# Mutating a minibinder against the putative acetyltransferase SH0499

The target was the putative acetyltransferase SH0499 from Staphylococcus haemolyticus.

Target sequence: MTEKEKMLAHQWYDANFDKDLETERVRAKDLCFDFNQTRPSDDSRRQAILTELFGYTLENVAINSPFDTDYGWNVKLGKNVFVNSNCYFMDGGGITIGNDVFIGPSCGFYTAHHPLTPKERNAGLELAQPITIGNNIWFGGNVVVTPGVTIGDGSVIAAGSVVTKDVPPNSLVAGVPAKVIREINENDAPKN

Starting binder: SKAEEVYEYLVDYVEENGIKDVDDMVVVFMAVYNQFKDEMTEEERLEFFELGFELEQYYEFNS

This is the structural model for those sequences.
Amino acid sequence: MTEKEKMLAHQWYDANFDKDLETERVRAKDLCFDFNQTRPSDDSRRQAILTELFGYTLENVAINSPFDTDYGWNVKLGKNVFVNSNCYFMDGGGITIGNDVFIGPSCGFYTAHHPLTPKERNAGLELAQPITIGNNIWFGGNVVVTPGVTIGDGSVIAAGSVVTKDVPPNSLVAGVPAKVIREINENDAPKN
Amino acid sequence: SKAEEVYEYLVDYVEENGIKDVDDMVVVFMAVYNQFKDEMTEEERLEFFELGFELEQYYEFNS
């Protein structure tokens, strides 16, 4: 298996010395550099760069600069998605985001981690696990999401949280590490 | 715009019900978005999120 195939199969892989993966990261970083140097008022140029970066046409997605990602092509975005400034998508393990999602500034989604053992870490090994974000989700600013986390539909992630475990649907979570504070239900909606 | 109308409705509701916690306000914000998103254009949905971010910052400074 190639190192890219191992990464996509969620096996230990050489992220740091493989030339093909390095080339793909340089491609993404160059596109991010161009995006981040393009004026916010030039919407058509910014959308063209994002289309090339992600490999598909975005459906009502706004991303504020600066934005950073490792590959771009391993990010799947739904409709009505807003990504505020200074967000990082470490997408080696895959990042999927559904519809109707707001992401506050300075959020990081980290799909990869290194071995705990020094020998294996010094060999350049990483393990990447997918992050799955559902629909109708709000992230406050400065949220960290760690490898392999699934966040269920309708949840709110309070600002400053570090999400290390799956979040059930319709949950308000907060803290470091993040914990469920309460369920979100029909009583939270305005009544006539 | 429809986004501004929905935002004014949200602000009135939050004030009327004495919602002061930023996290509770954001929960209500998302509930209002889900109630009215199909009545907003695609551009208005993103406008509504921008308004929501400004409201969140207001609550963080005043809570």

All structures and binding effects here are computed predictions that experiments would have to confirm.

1. L46D, in the binder's third helix, came out far behind the starting design in the prediction. The leucine had rested against target N60 and A62, and with aspartate the binder could not be placed reliably. A short, charged side chain was probably a poor substitute for that nonpolar packing.

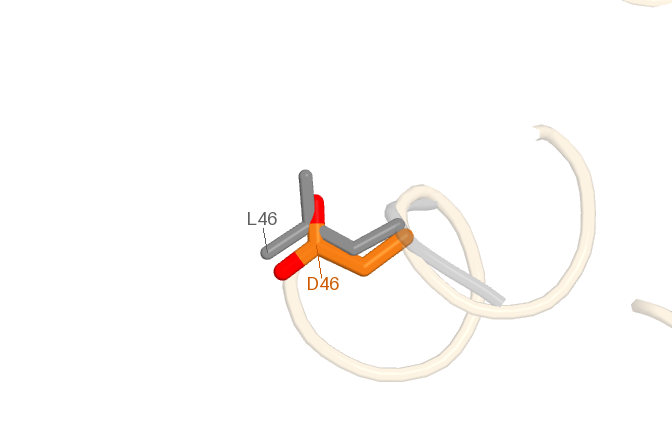
L46D with the old binder laid onto the new pose; in the close-ups, old side chains are gray, new ones orange and any target residues blue. The close-ups each come from a single predicted structure, whose polar contacts are dashed; the text follows the consensus of the predictions, so the two can differ.

2. For F53H with F61A, predicted affinity was much lower. F53 had lain against target F102 and P105. Histidine kept F102, left P105 and hydrogen-bonded to target N84 and the I103 backbone, while binder R45 lost its hydrogen bond to target N80. Position 61 made no lasting contact either way, and the two mutations' effects could not be separated.

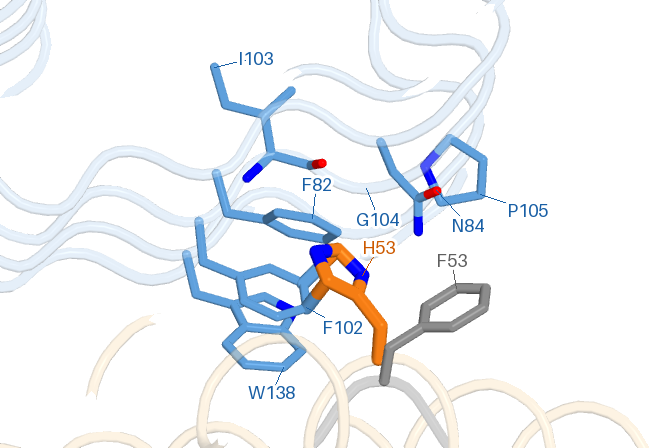
F53H among target F82, N84, F102, I103 and P105.

3. Combining A31I, N34H, E42L and E56V had a strongly negative predicted effect. The original residues had touched target A189, N136, N60 and W138, respectively, and the variant had no dependable binding position. Disturbing contacts on two helices at once may have been too much.

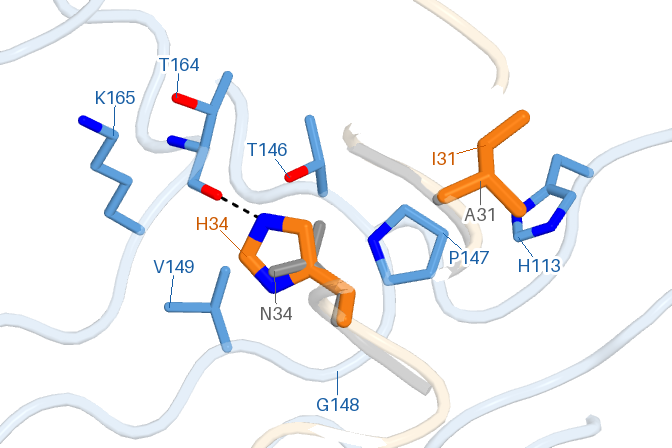
N34H and A31I with the old binder laid onto the new pose, near target H113, P147 and T164.

4. With V27F, K37Q, L46R and G52F, the modelled interaction got much weaker. No convincing complex emerged. Possible causes included crowding where V27 had met target V156 and I184, removing the charge that paired K37 with target D100, and replacing the nonpolar L46.

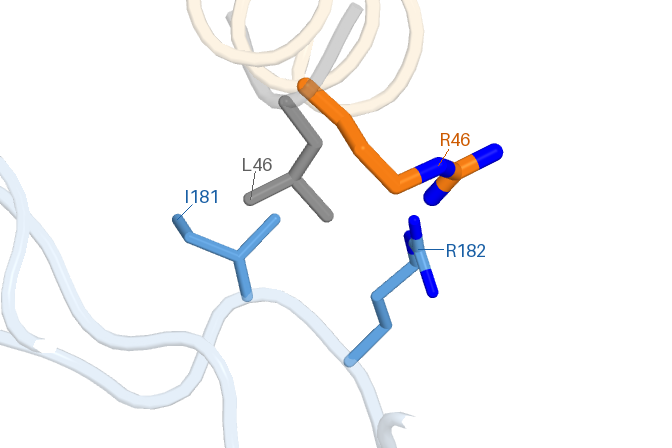
L46R with the old binder laid onto the new pose, beside target I181 and R182.

5. D24E with R45K came out ahead in the prediction and became the parent, the design on which further mutations were made. E24 kept the salt bridge to target R182, though it sat near the like-charged D188. K45 still lay against target N80 without arginine's hydrogen bond, and binder Q35 gained one to the backbone of target P190. These mixed changes did not clearly explain the gain.

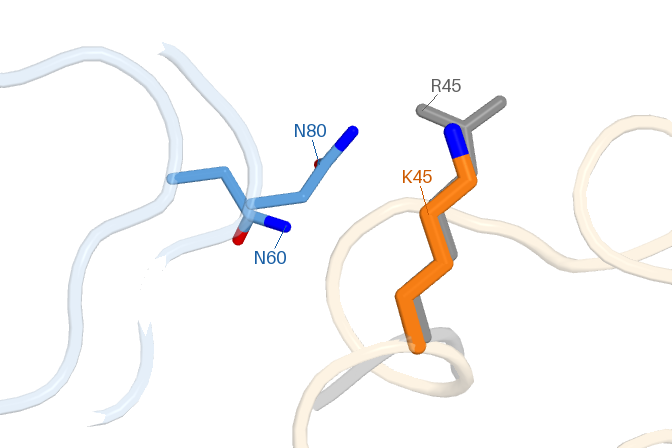
R45K beside target N60 and N80.

6. E24D with V28A left predicted affinity about level, so the parent stayed. Aspartate also paired with target R182, while alanine gave up valine's packing on target P190. Either acid seemed to serve at position 24, hinting, without proof, that R45K had mattered more in the previous variant.

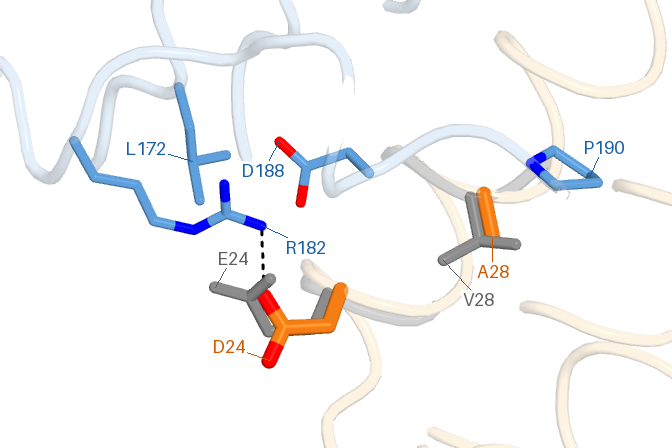
E24D and V28A with target L172, R182, D188 and P190.

7. A variant carrying Y13M, E24Q, E42S and L46R fell far behind in the prediction. Its placement on the target was uncertain. It removed the ring that met target P190 and the charge that paired with target R182, and it changed two residues lying on target N60. Replacing L46 was again a suspect, though only one of several.

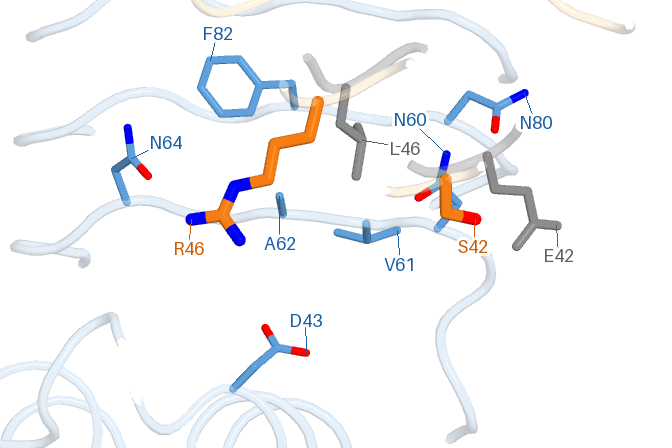
L46R and E42S near target N60, A62, N80 and F82.

8. F36K, in the second helix, had a positive predicted effect and was carried forward. Phenylalanine had made no steady target contact, and lysine only grazed target N192. Nearby, a hydrogen bond to target N136 passed from binder N34 to K37. Lysine may have suited the watery rim of the interface better, but the contacts explained little.

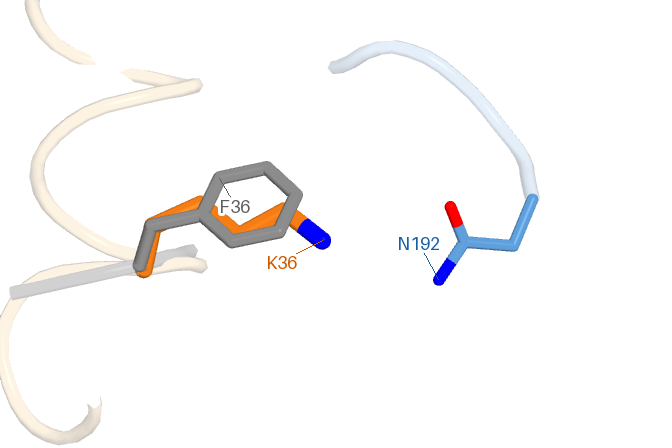
F36K next to target N192.

9. Together, Y7M, E43A, E50K and F53H lowered predicted affinity. The first three positions had little or no target contact before or after. H53 kept target P105 and hydrogen-bonded to N84 but left F102, and binder K37, K45 and L46 each lost a contact. The cost may have been spread across these small losses.

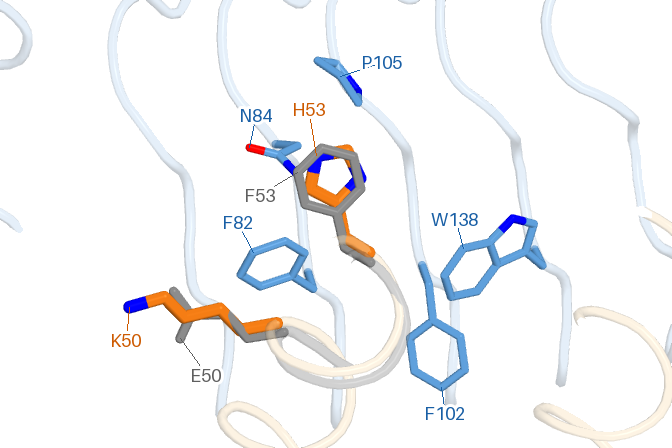
F53H and E50K with target F82, N84, F102 and P105.

10. V27E made the modelled interaction far weaker. This second-helix valine had nestled among target V156, L172, I184 and D188, and the variant found no reliable fit. Glutamate probably paid twice, for burying a charge among nonpolar side chains and for approaching another acid.

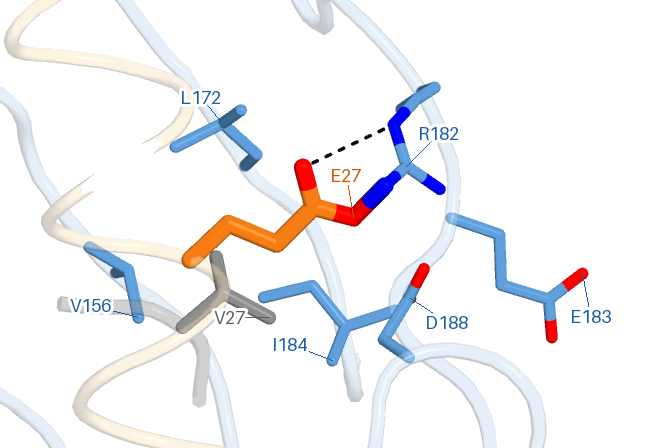
V27E among target V156, L172, I184 and D188.

11. F29L, E42D, F53H and E60M gave slightly higher predicted affinity, and this variant became the parent. L29 still touched target W138, H53 preserved packing on target F102 and P105, and M60 just brushed target A159. D42 kept the backbone hydrogen bond with target N60 and added a salt bridge to K79. That charge pair may have helped, although no mutation could be credited alone.

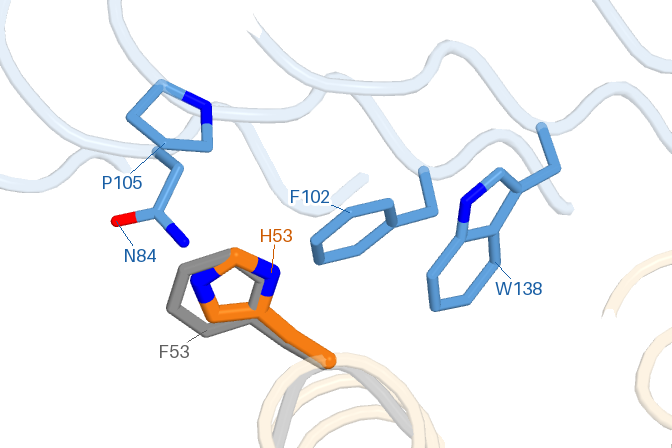
F53H with target N84, F102, P105 and W138.

12. The predicted effect of G52L, in the third helix, was strongly negative. Glycine had scarcely reached target W138, whereas leucine pressed against both W138 and F102. Meanwhile, binder Y9, V27 and K37 lost packing on target P190, L172 and D100, respectively. The added bulk probably shifted the binder, gaining local contact at the expense of the wider fit.

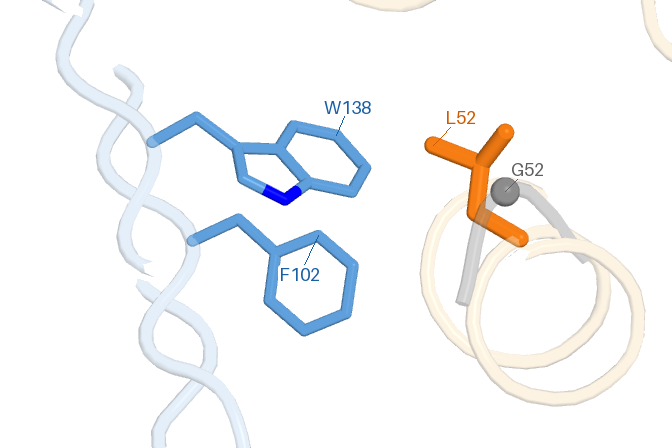
G52L beside target F102 and W138.

13. V28A with H53Q came out roughly even in the prediction and was not kept. Position 28 only skimmed target D188 with either residue. Glutamine held on to target F102 and exchanged P105 for W138, suggesting that position 53 did not need a ring.

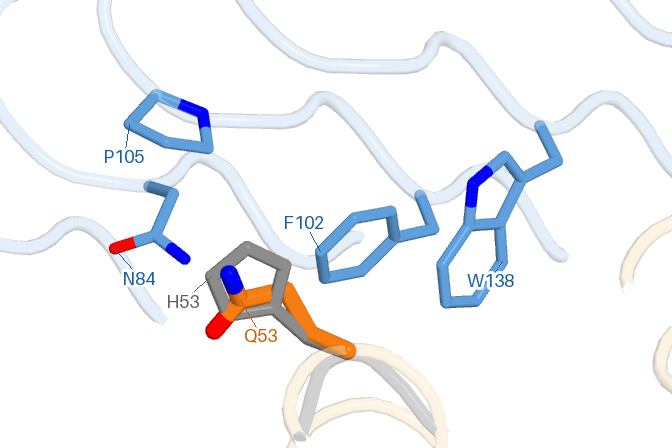
H53Q with target N84, F102, P105 and W138.

14. Y9K with H53M made little difference to predicted affinity, and the parent remained. In the first helix, lysine lost tyrosine's contact with target P190. Methionine touched target F102 but no longer P105. Both lost contacts appeared dispensable, unless the mutations offset each other.

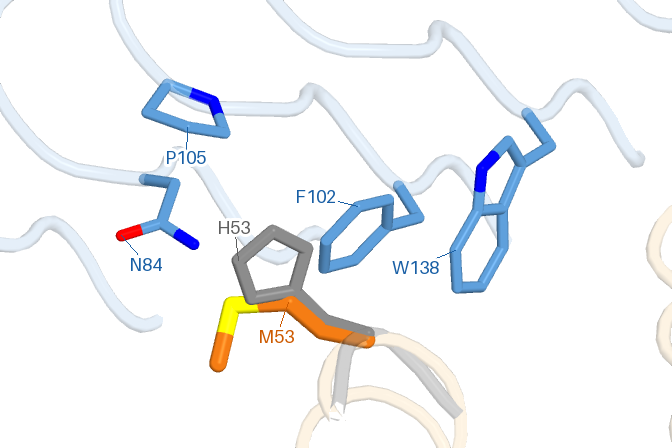
H53M with target N84, F102, P105 and W138.

15. After V26F and Q35I, both in the second helix, the modelled interaction was much weaker. Valine had fitted against target W138 and V156, but phenylalanine kept only W138, perhaps because the ring was too large. Isoleucine's side chain could not replace glutamine's hydrogen bond to the backbone of target P190. Either change could have been responsible.

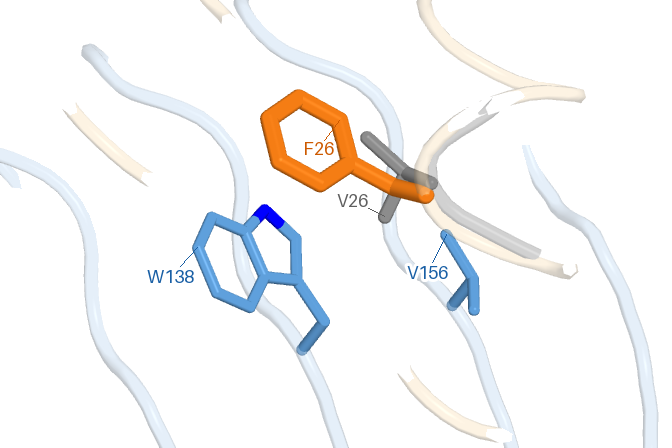
V26F beside target W138 and V156.

16. M30Y paired with L46Q finished far behind the parent in the prediction. M30 had lain across target N136 and W138, and L46 against target N60, N80 and F82. The variant could not be positioned with confidence. A rigid ring may have fitted poorly where flexible methionine had been, and glutamine made position 46 polar.

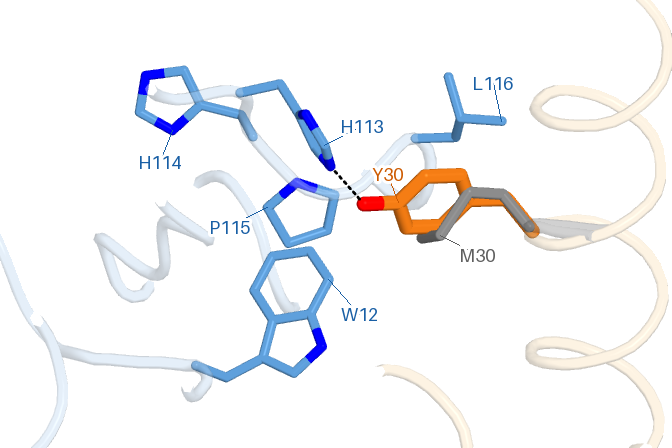
M30Y with the old binder laid onto the new pose, near target W12, H113, H114 and P115.

17. Y33H sharply lowered predicted affinity. Histidine still touched target D100 but lost tyrosine's hydrogen bond to it. The salt bridges from binder K37 to target D100 and from binder D42 to target K79 also disappeared. Tyrosine's longer reach and hydroxyl probably helped hold this polar network in place.

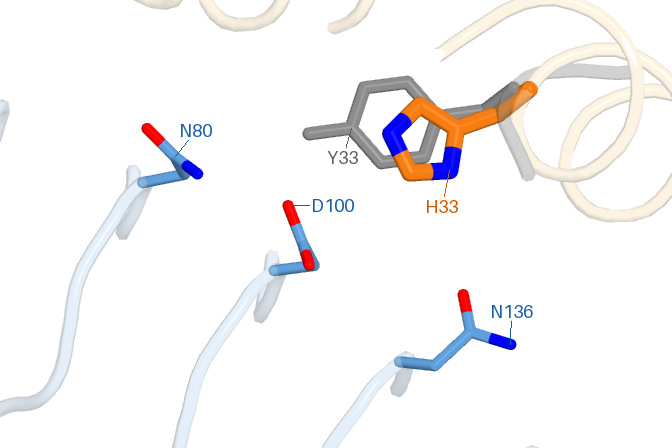
Y33H with target N80, D100 and N136.

The best design was variant 11, which carried D24E, F29L, F36K, E42D, R45K, F53H and E60M. It came out far ahead of the start in the prediction, with a confidently modelled interface.

Final binder: SKAEEVYEYLVDYVEENGIKDVDEMVVVLMAVYNQKKDEMTDEEKLEFFELGHELEQYYMFNS

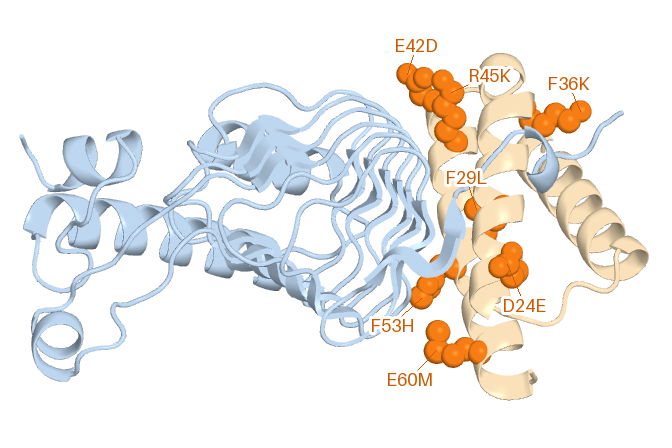
The final complex, with the target pale blue, the binder pale orange and side chains that differ from the start as orange spheres.

Against this target, the predictions favored a nonpolar face on the binder's second and third helices. Compact valines at 26 and 27 covered the patch formed by target W138, V156, L172 and I184, and flexible M30 lay on target W138. Binder L46 met target N60, N80 and F82, while aromatic F49, which was never varied, spanned target F82 and F102.

Around that face, the favored designs matched the target's polar groups. Binder Y33 and K37 engaged target D100, an acid at 24 paired with target R182, and Q35 bonded to the backbone of target P190. In the final design, D42 also reached target K79. Lysine was preferred to phenylalanine at peripheral position 36, and position 53 accepted several side chains that touched target F102, though that contact did not guarantee a good result.

The clearest things to avoid, according to the single-mutation predictions, were an acid at 27 or 46, a bulky leucine in place of G52, and histidine in place of Y33. Large rings at 26, 27 or 30, and arginine or glutamine at 46, also appeared in designs predicted to be much weaker, but only alongside other mutations.